# Minibinder substitutions against a Ruficoccus gamma-glutamylcyclotransferase

The target is gamma-glutamylcyclotransferase from Ruficoccus.

Target sequence: MRVFVYGTLKPGGFYWPRYAEGKVTAHQPARTRGLLYHLPAGYPALTEGEGWARGTLLTLKDEAALAGFDELEGYRIGRPPEQNDYQRRKVECEDEHGNSLGPVWAYLMLPEKVREMGGIRIHADTWTGPPV

Starting binder: RVREAFKTFDEEALREILREMGFSEEDIDRIVAYLRKHQEPVFRRMVRLPDEDEEEYFRYLARSVLQQ

Predicted starting complex, target first:
């Protein structure tokens, strides 16, 4: 189970201790294609599009760890997309050198939900928290 | 305290917490309006924070709302 994370589930993020610590067997810097936004609610969102988002590729211990991420991110298998906060989808991931890491899970938000929540486009490729 | 205010969406409790953090009434109005509009996703994340981080994260969220 491999998941690309780009926000509060990264090492050092607010939710790392409860959801990832002790449940991640390996992690490495990575990036994926997409458009990165900051939500005024205090966390980021990724949409499809021509851009880059840098983050961390996590290798999860088991499916229970993945289910925990789904719970936090407001995704449920089989639930209509408009009822989820994020959609968990496979994305193509690369390491820092541009080498393919293959398809991995990532949490994407529908563009209309990003607009609804007041998303602010991040033109840099990394979410680092709210502006000072 | 923060977690409980979000659990019931106790708007007056949220305002009081923000006052104690030093936000002006004008800023508090803007923060609470955003929280009211987006209750579910914010609540889901707030109640899943470690206890020791909830005030820090709420202050961070408040500043984030005001930065837009």
């Amino acid at each position: 189970m491999r998941v690309f994370v780009y926000g509060t589930l990264k090492p050092g993020g607010f939710y790392w201790p409860r959801y990832a610590e002790g449940k991640v067997t390996a992690h490495q810097p990575a990036r994926t294609r997409g458009l990165l936004y900051h939500l005024p609610a205090g966390y980021p969102a990724l949409t499809e599009g021509e851009g880059w988002a840098r983050g961390t590729l996590l290798t999860l211990k088991d499916e229970a760890a993945l289910a925990g991420f789904d719970e936090l991110e407001g995704y449920r298998i089989g639930r209509p997309p408009e009822q989820n906060d994020y959609q968990r989808r496979k994305v193509e991931c690369e390491d820092e050198h541009g080498n393919s890491l293959g398809p991995v899970w990532a949490y994407l938000m529908l563009p209309e939900k990003v607009r609804e929540m007041g998303g602010i486009r991040i033109h840099a490729d990394t979410w680092t928290g709210p502006p000072v | 305290r923060v977690r409980e205010a979000f659990k019931t969406f106790d708007e007056e409790a949220l305002r009081e917490i923000l006052r104690e953090m030093g936000f002006s009434e004008e800023d508090i109005d803007r923060i609470v309006a955003y929280l009211r509009k987006h209750q579910e996703p914010v609540f889901r994340r707030m109640v899943r924070l470690p206890d020791e981080d909830e005030e820090e994260y709420f202050r961070y969220l408040a500043r984030s709302v005001l930065q837009q």

Nothing here is measured: all structures and effects on binding are computed predictions.

## Trial 1: Tyr34Lys + Arg44Tyr

Tyr34Lys + Arg44Tyr makes the modelled interaction much weaker than in the starting design, which remains the reference. In binder helix 3, Tyr34 lies against target Pro40, Ala41 and Met117, hydrogen-bonding to the backbone of the latter two, while Arg44 forms a salt bridge with target Asp85. The variant has no reliable placement, so its contacts cannot be read.

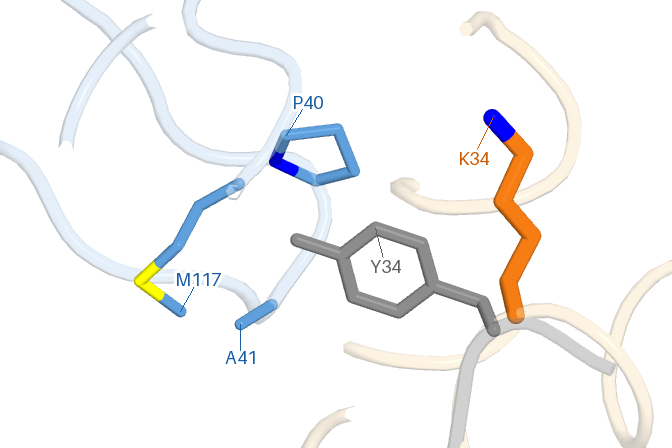
Tyr34Lys overlaid on the earlier pose, with the old side chain gray, the new one orange and target Pro40, Ala41 and Met117 blue. Throughout, dashed lines are the polar contacts of just the one model drawn; only those that persist from model to model count as bonds in the text.

## Trial 2: Pro41Val + Asp53Glu + Ser64Tyr

With Pro41Val + Asp53Glu + Ser64Tyr, the modelled interface improves, and this becomes the reference. Val41 keeps proline's contact with target Met117. In helix 4, the longer Glu53 trades target Phe14 for a salt bridge with Arg18. Tyr64 keeps serine's hydrogen bond to target His38 but leaves Pro40 to lie against Gly42, Trp127 and Pro130. The binder repositions, and its Tyr34 now bonds to the target's Pro40 backbone. The added charge pair and aromatic surface may both help.

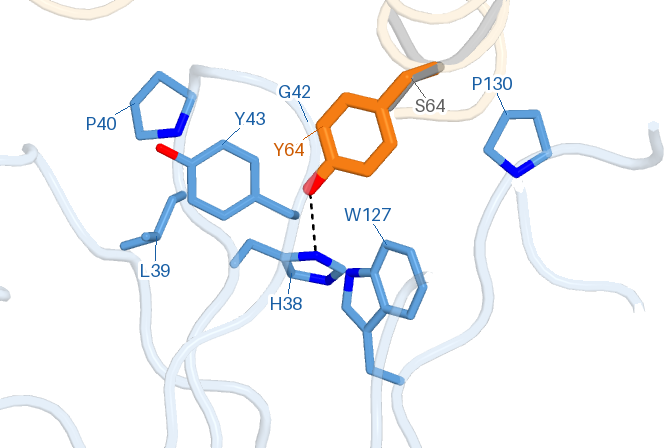
Ser64Tyr near target His38, Gly42, Trp127 and Pro130, with the old binder overlaid on the new pose.

## Trial 3: Tyr34Trp + Glu53Gln + Arg63Gln

Tyr34Trp + Glu53Gln + Arg63Gln underperforms in silico and is dropped. Trp34 preserves tyrosine's contacts with target Pro40. Neutral Gln53 still touches target Arg18 but cannot form the salt bridge, and Gln63 loses arginine's hydrogen bond to the target's Pro131 backbone. These polar losses are the likelier cost.

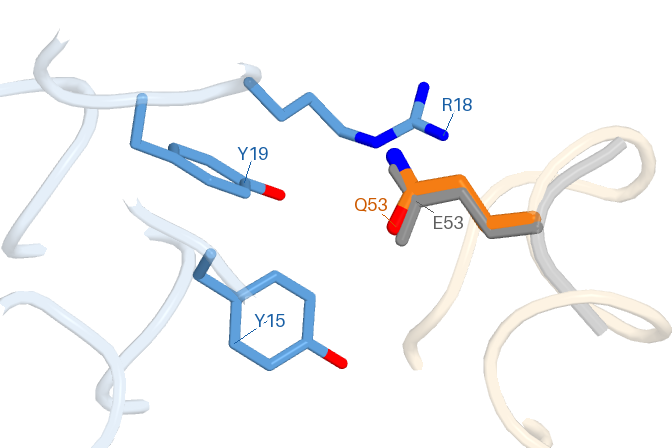
Glu53Gln beside target Tyr15, Arg18 and Tyr19.

## Trial 4: Glu53Asp + Tyr64Ser

The modelled interface deteriorates sharply with Glu53Asp + Tyr64Ser, and the reference stands. Asp53 loses target Arg18, Ser64 returns to target Pro40, and the starting contacts of binder Tyr34 reappear as the pose shifts. Only Val41 remains from trial 2, so it does not supply that gain alone.

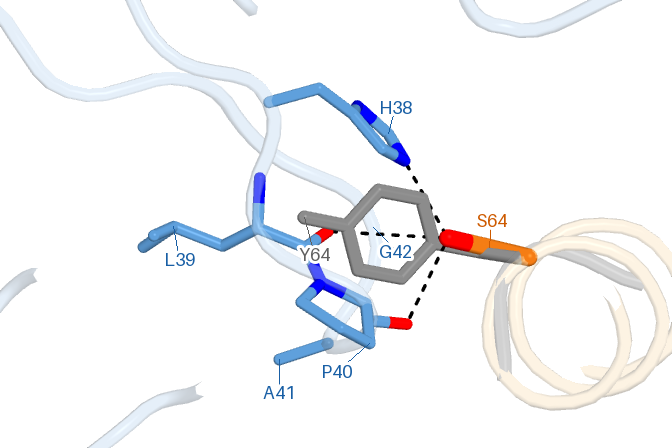
Tyr64Ser near target His38, Leu39 and Pro40, with the old binder overlaid on the new pose.

## Trial 5: Tyr34Phe + Val42Asn + Gln67Phe

Tyr34Phe + Val42Asn + Gln67Phe gives a weaker modelled interaction and is not kept. Lacking a hydroxyl, Phe34 cannot bond to the target's Pro40 backbone. Phe67 covers target Gly129 to Pro131 but forfeits glutamine's backbone bond to Thr128, and binder Tyr64 loses target His38 and Trp127. Binder position 42 stays marginal. Extra nonpolar contact apparently fails to replace the hydrogen bonds.

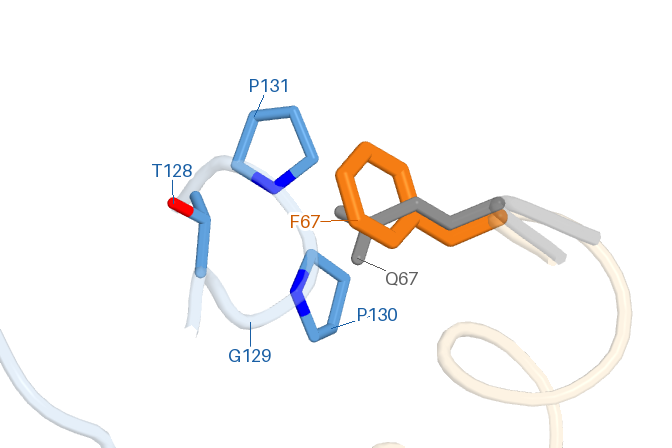
Gln67Phe beside target Thr128, Gly129, Pro130 and Pro131.

## Trial 6: His38Asn + Tyr64Leu + Gln67Asn

His38Asn + Tyr64Leu + Gln67Asn underperforms the reference in silico and is set aside. Binder Asn38 still touches target Pro40. Leu64 retains target Gly42 and Pro130 but loses His38 and Trp127, and the shorter Asn67 no longer reaches target Thr128. Binder Tyr60 and Arg63 also leave target Pro130, suggesting a looser helix 4.

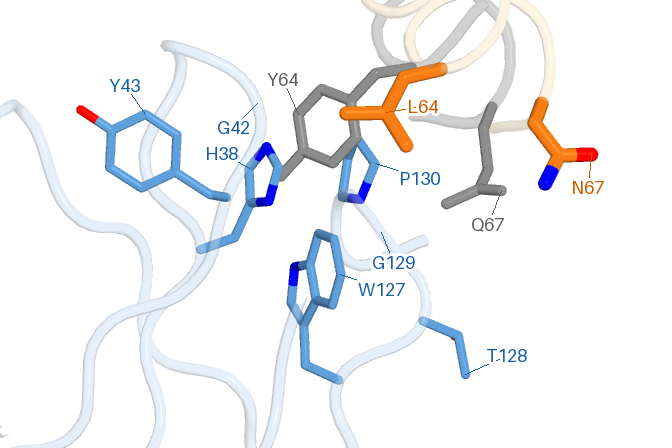
Tyr64Leu and Gln67Asn near target His38, Trp127, Thr128 and Pro130.

## Trial 7: Tyr60Gln + Tyr64Phe + Gln67Lys

Under Tyr60Gln + Tyr64Phe + Gln67Lys, the modelled interaction gets far weaker; the reference holds. Tyr60 normally spans target Phe14, Gly42 and Pro130 and bonds to the Gly42 backbone. All three replaced residues make hydrogen bonds along one face of helix 4, but no dependable pose emerges to show which loss matters most.

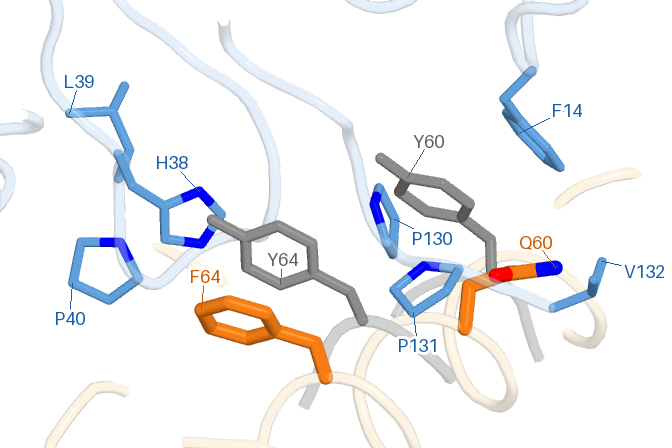
Tyr64Phe and Tyr60Gln with target Phe14, His38, Pro40 and Pro130.

## Trial 8: Glu53Asp + Arg63Asn + Tyr64Met

The modelled interface deteriorates with Glu53Asp + Arg63Asn + Tyr64Met, which is dropped. Here Asp53 keeps the salt bridge to target Arg18, so the shorter acid can reach. Met64, like leucine, misses target His38 and Trp127, while Asn63 and binder Gln67 disengage. The cost probably lies at this end of helix 4.

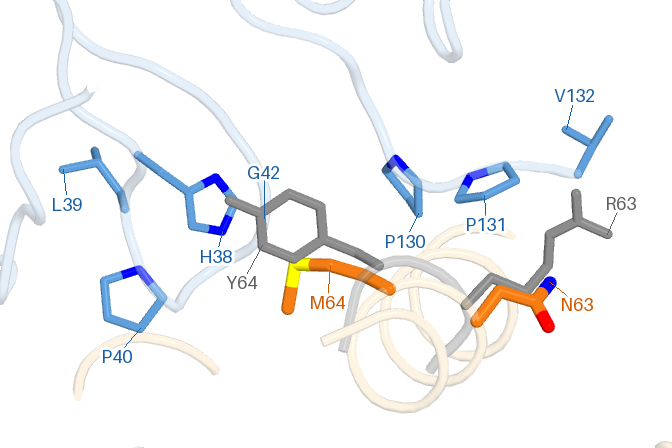
Tyr64Met and Arg63Asn near target His38, Gly42, Pro130 and Pro131.

## Trial 9: Arg63Leu + Tyr64Ser

Arg63Leu + Tyr64Ser underperforms heavily in silico and is discarded. Leu63 only grazes target Pro131, without arginine's hydrogen bond. Ser64 again settles on target Pro40, and the pose shifts as in trial 4 even with Glu53 present. This suggests that side-chain size at position 64 governs how the binder sits.

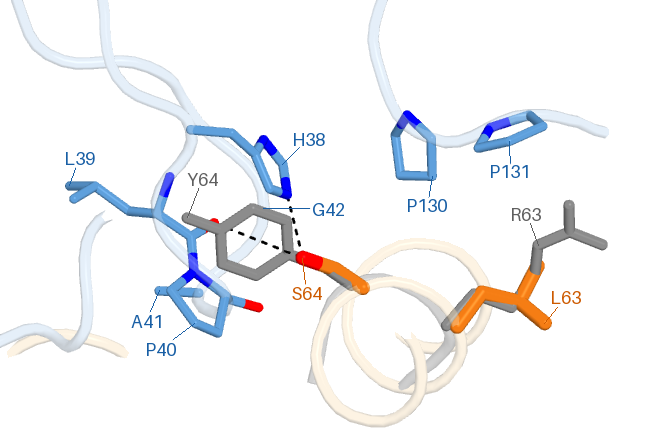
Tyr64Ser and Arg63Leu near target His38, Pro40 and Pro131, with the old binder overlaid on the new pose.

## Trial 10: Tyr34Phe + Arg44Ile + Arg48Glu

Tyr34Phe + Arg44Ile + Arg48Glu leaves the modelled interaction much weaker and is not kept. In the reference, helix 3 pairs Arg44 with target Glu116 and Arg48 with target Asp85. Ile44 disengages, Glu48 puts a negative charge beside Asp85, and Phe34 again lacks its hydrogen bond. Charge repulsion plausibly compounds the lost salt bridges.

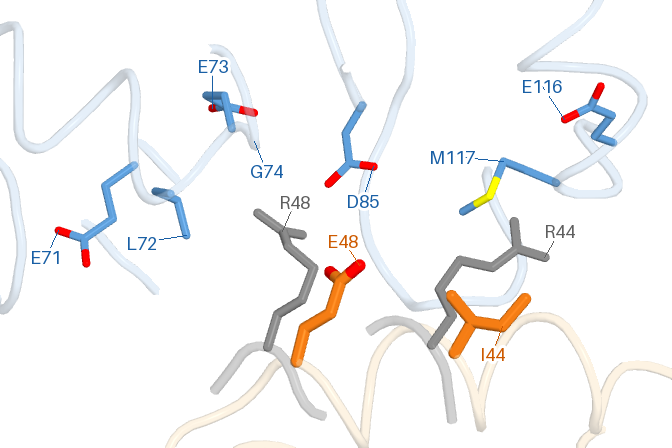
Arg48Glu and Arg44Ile near target Glu71, Asp85 and Glu116.

## Trial 11: Tyr34Ile + Leu61Glu

With Tyr34Ile + Leu61Glu, the modelled interface deteriorates markedly, so the reference stays. Ile34 loses target Pro40 altogether. Glu61 keeps leucine's contact with target Ala41 and adds a backbone bond to Gly42, but stripping water from a carboxylate at this largely nonpolar spot may cost more than that bond returns.

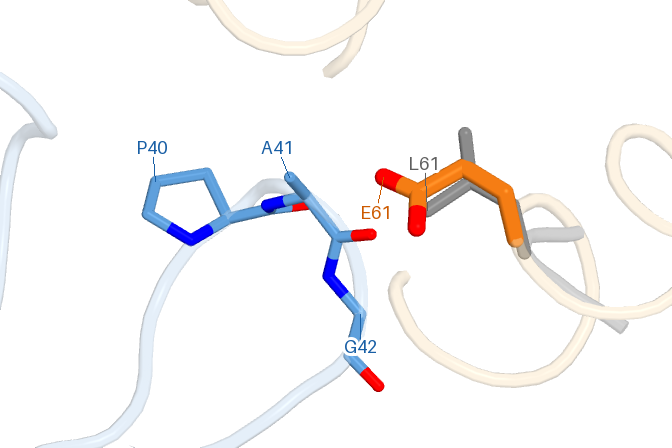
Leu61Glu beside target Pro40, Ala41 and Gly42.

## Trial 12: Arg45Tyr + Glu56Leu + Gln67Val

Arg45Tyr + Glu56Leu + Gln67Val underperforms by a wide margin in silico and is dropped. Tyr45 keeps a hydrogen bond to target Tyr15 and contact with Tyr43, but loses Ala41 and the Leu72 backbone. Leu56 removes the binder's second salt bridge to target Arg18, and Val67 cannot bond to target Thr128. The losses may add up.

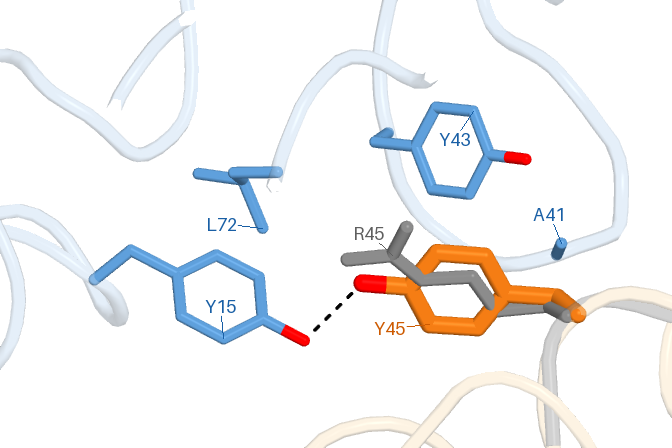
Arg45Tyr among target Tyr15, Ala41, Tyr43 and Leu72.

## Trial 13: Tyr34Met + Tyr57Arg

The modelled interaction gets far weaker with Tyr34Met + Tyr57Arg; neither is retained. Met34 only brushes target Pro40. Arg57 contacts target Phe14 and Tyr15 but gives up tyrosine's bond to the Ala41 backbone and brings positive charge near target Arg18. That arginine exchanges binder Glu56 for Glu52, suggesting a disturbed charge network.

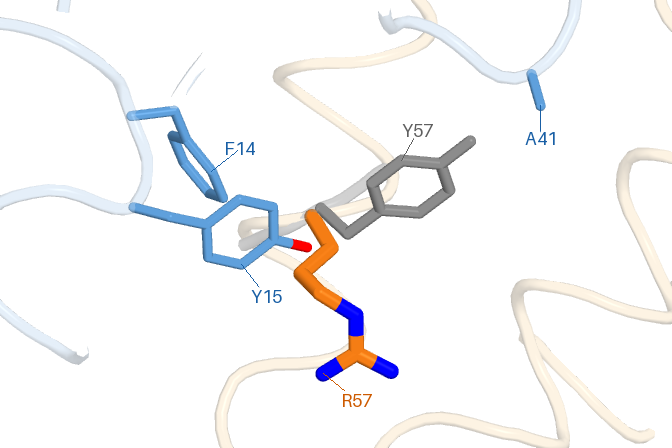
Tyr57Arg beside target Phe14, Tyr15 and Ala41.

## Trial 14: Arg48Met + Tyr64Phe

Arg48Met + Tyr64Phe makes the modelled interface deteriorate steeply and is set aside. Met48 loses the salt bridge to target Asp85 and backbone bonds to Glu71 and Leu72. Phe64 keeps target Gly42 and Pro130 but loses His38 and Trp127, suggesting that the ring needs its hydroxyl, though the two effects cannot be separated.

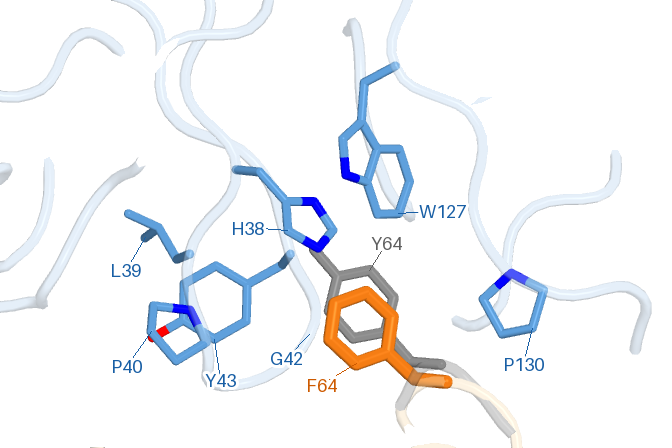
Tyr64Phe near target His38, Gly42, Trp127 and Pro130.

## Trial 15: Glu53Lys + Tyr57Asp

In silico, Glu53Lys + Tyr57Asp underperforms severely, leaving the reference in place. No trustworthy pose is found. In the reference geometry, Lys53 would face target Arg18 with like charge, and Asp57 would probably fall short of the target's Ala41 backbone.

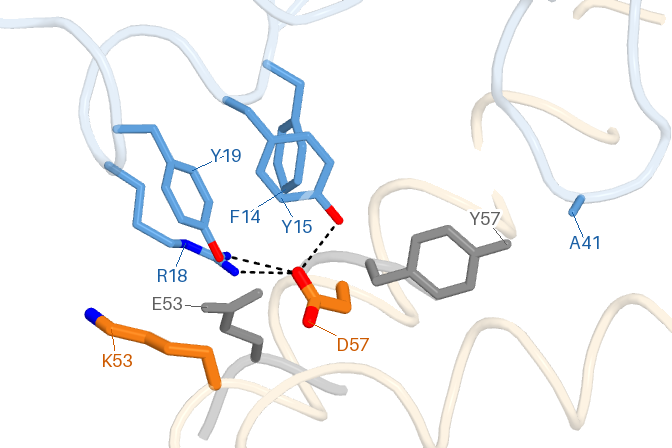
Tyr57Asp and Glu53Lys with target Tyr15, Arg18 and Ala41.

## Trial 16: Arg48Lys + Leu61Tyr + Arg63Phe

Arg48Lys + Leu61Tyr + Arg63Phe leaves the modelled interaction essentially unchanged, and the reference is kept. Lys48 disengages, Phe63 keeps target Pro130 without the Pro131 bond, and binder Glu53 loses its salt bridge. However, Tyr61 bonds to the target's Pro40 backbone as binder Tyr34 lets go, and binder Glu53 and Tyr57 gain target Tyr15. Gains seem to offset losses, so neither arginine is indispensable.

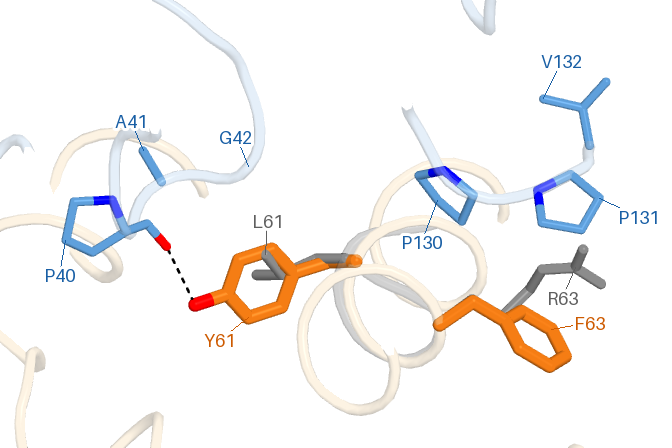
Leu61Tyr and Arg63Phe near target Pro40, Gly42, Pro130 and Pro131.

## Trial 17: His38Val + Arg44His

With His38Val + Arg44His, the modelled interaction gets weaker, and both are dropped. Binder Val38 still touches target Pro40, but neighbouring Tyr34 loses its hydrogen bond there. His44, shorter and mostly neutral, loses the salt bridge to target Glu116. Either loss could contribute.

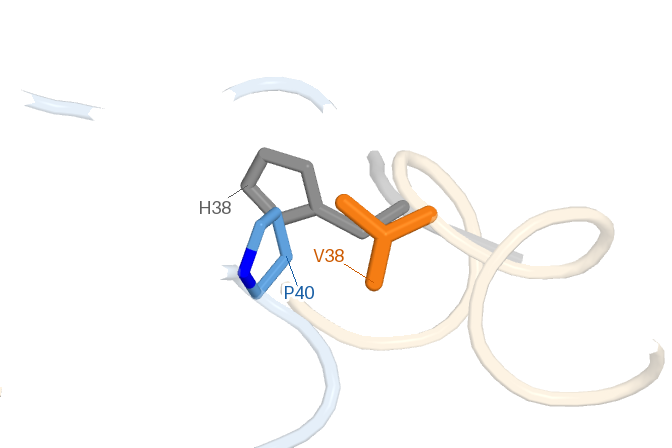
Binder His38Val beside target Pro40.

## Trial 18: Ile31Val + Arg45Lys

Ile31Val + Arg45Lys greatly outperforms the reference in silico and replaces it. Binder position 31 makes no lasting target contact before or after. Lys45 keeps the hydrogen bond to target Tyr15 and contacts with Ala41 and Tyr43, but loses the Leu72 backbone bond and its packing against Tyr15. Binder Glu53 and Tyr57 now engage Tyr15, and Tyr64 gains a hydrogen bond to target Trp127. The slimmer lysine may let helix 4 settle closer, although an indirect effect of Val31 cannot be excluded.

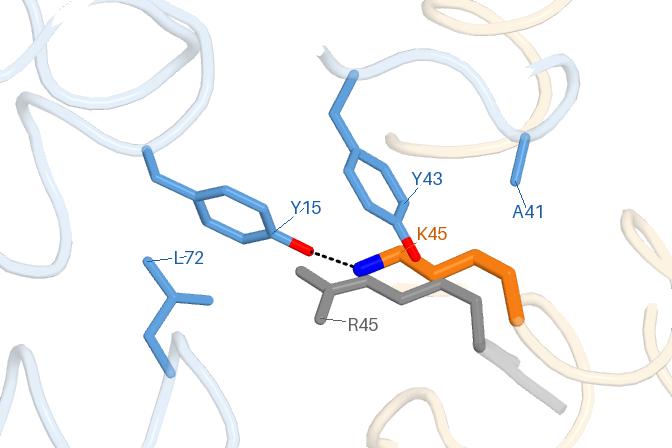
Arg45Lys among target Tyr15, Ala41, Tyr43 and Leu72.

## The resulting design

The best design carries Ile31Val + Pro41Val + Arg45Lys + Asp53Glu + Ser64Tyr. Its interface is confidently predicted, and it far outperforms the start in silico.

Final binder: RVREAFKTFDEEALREILREMGFSEEDIDRVVAYLRKHQEVVFRKMVRLPDEEEEEYFRYLARYVLQQ

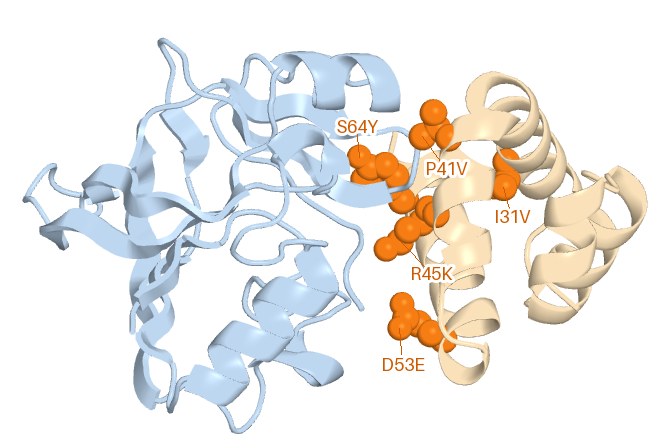
The final complex, with the target pale blue, the binder pale orange and side chains that differ from the start as orange spheres.

## What the predictions favor

Because substitutions come in groups, each positional preference is an inference. The predictions favor side chains that both pack and hydrogen-bond against the target's loops. Binder Tyr64 bridges target His38, Trp127 and Pro130, while Tyr34, Tyr57 and Tyr60 bond to the backbone of target Pro40, Ala41 and Gly42, respectively. Binder Gln67 and Arg63 reach the backbone of target Thr128 and Pro131, and Leu61 covers target Ala41.

Among charged residues, they favor acids at binder positions 53 and 56 facing target Arg18, lysine at 45 beside target Tyr15, and arginine at 48 facing target Asp85. Arginine at 44 also appears in every retained design, though its salt bridge is absent from the final interface.

They disfavor small or hydroxyl-free residues at binder position 64, aliphatic residues at 34, an acid at 61, positive charge near target Arg18 and negative charge near target Asp85.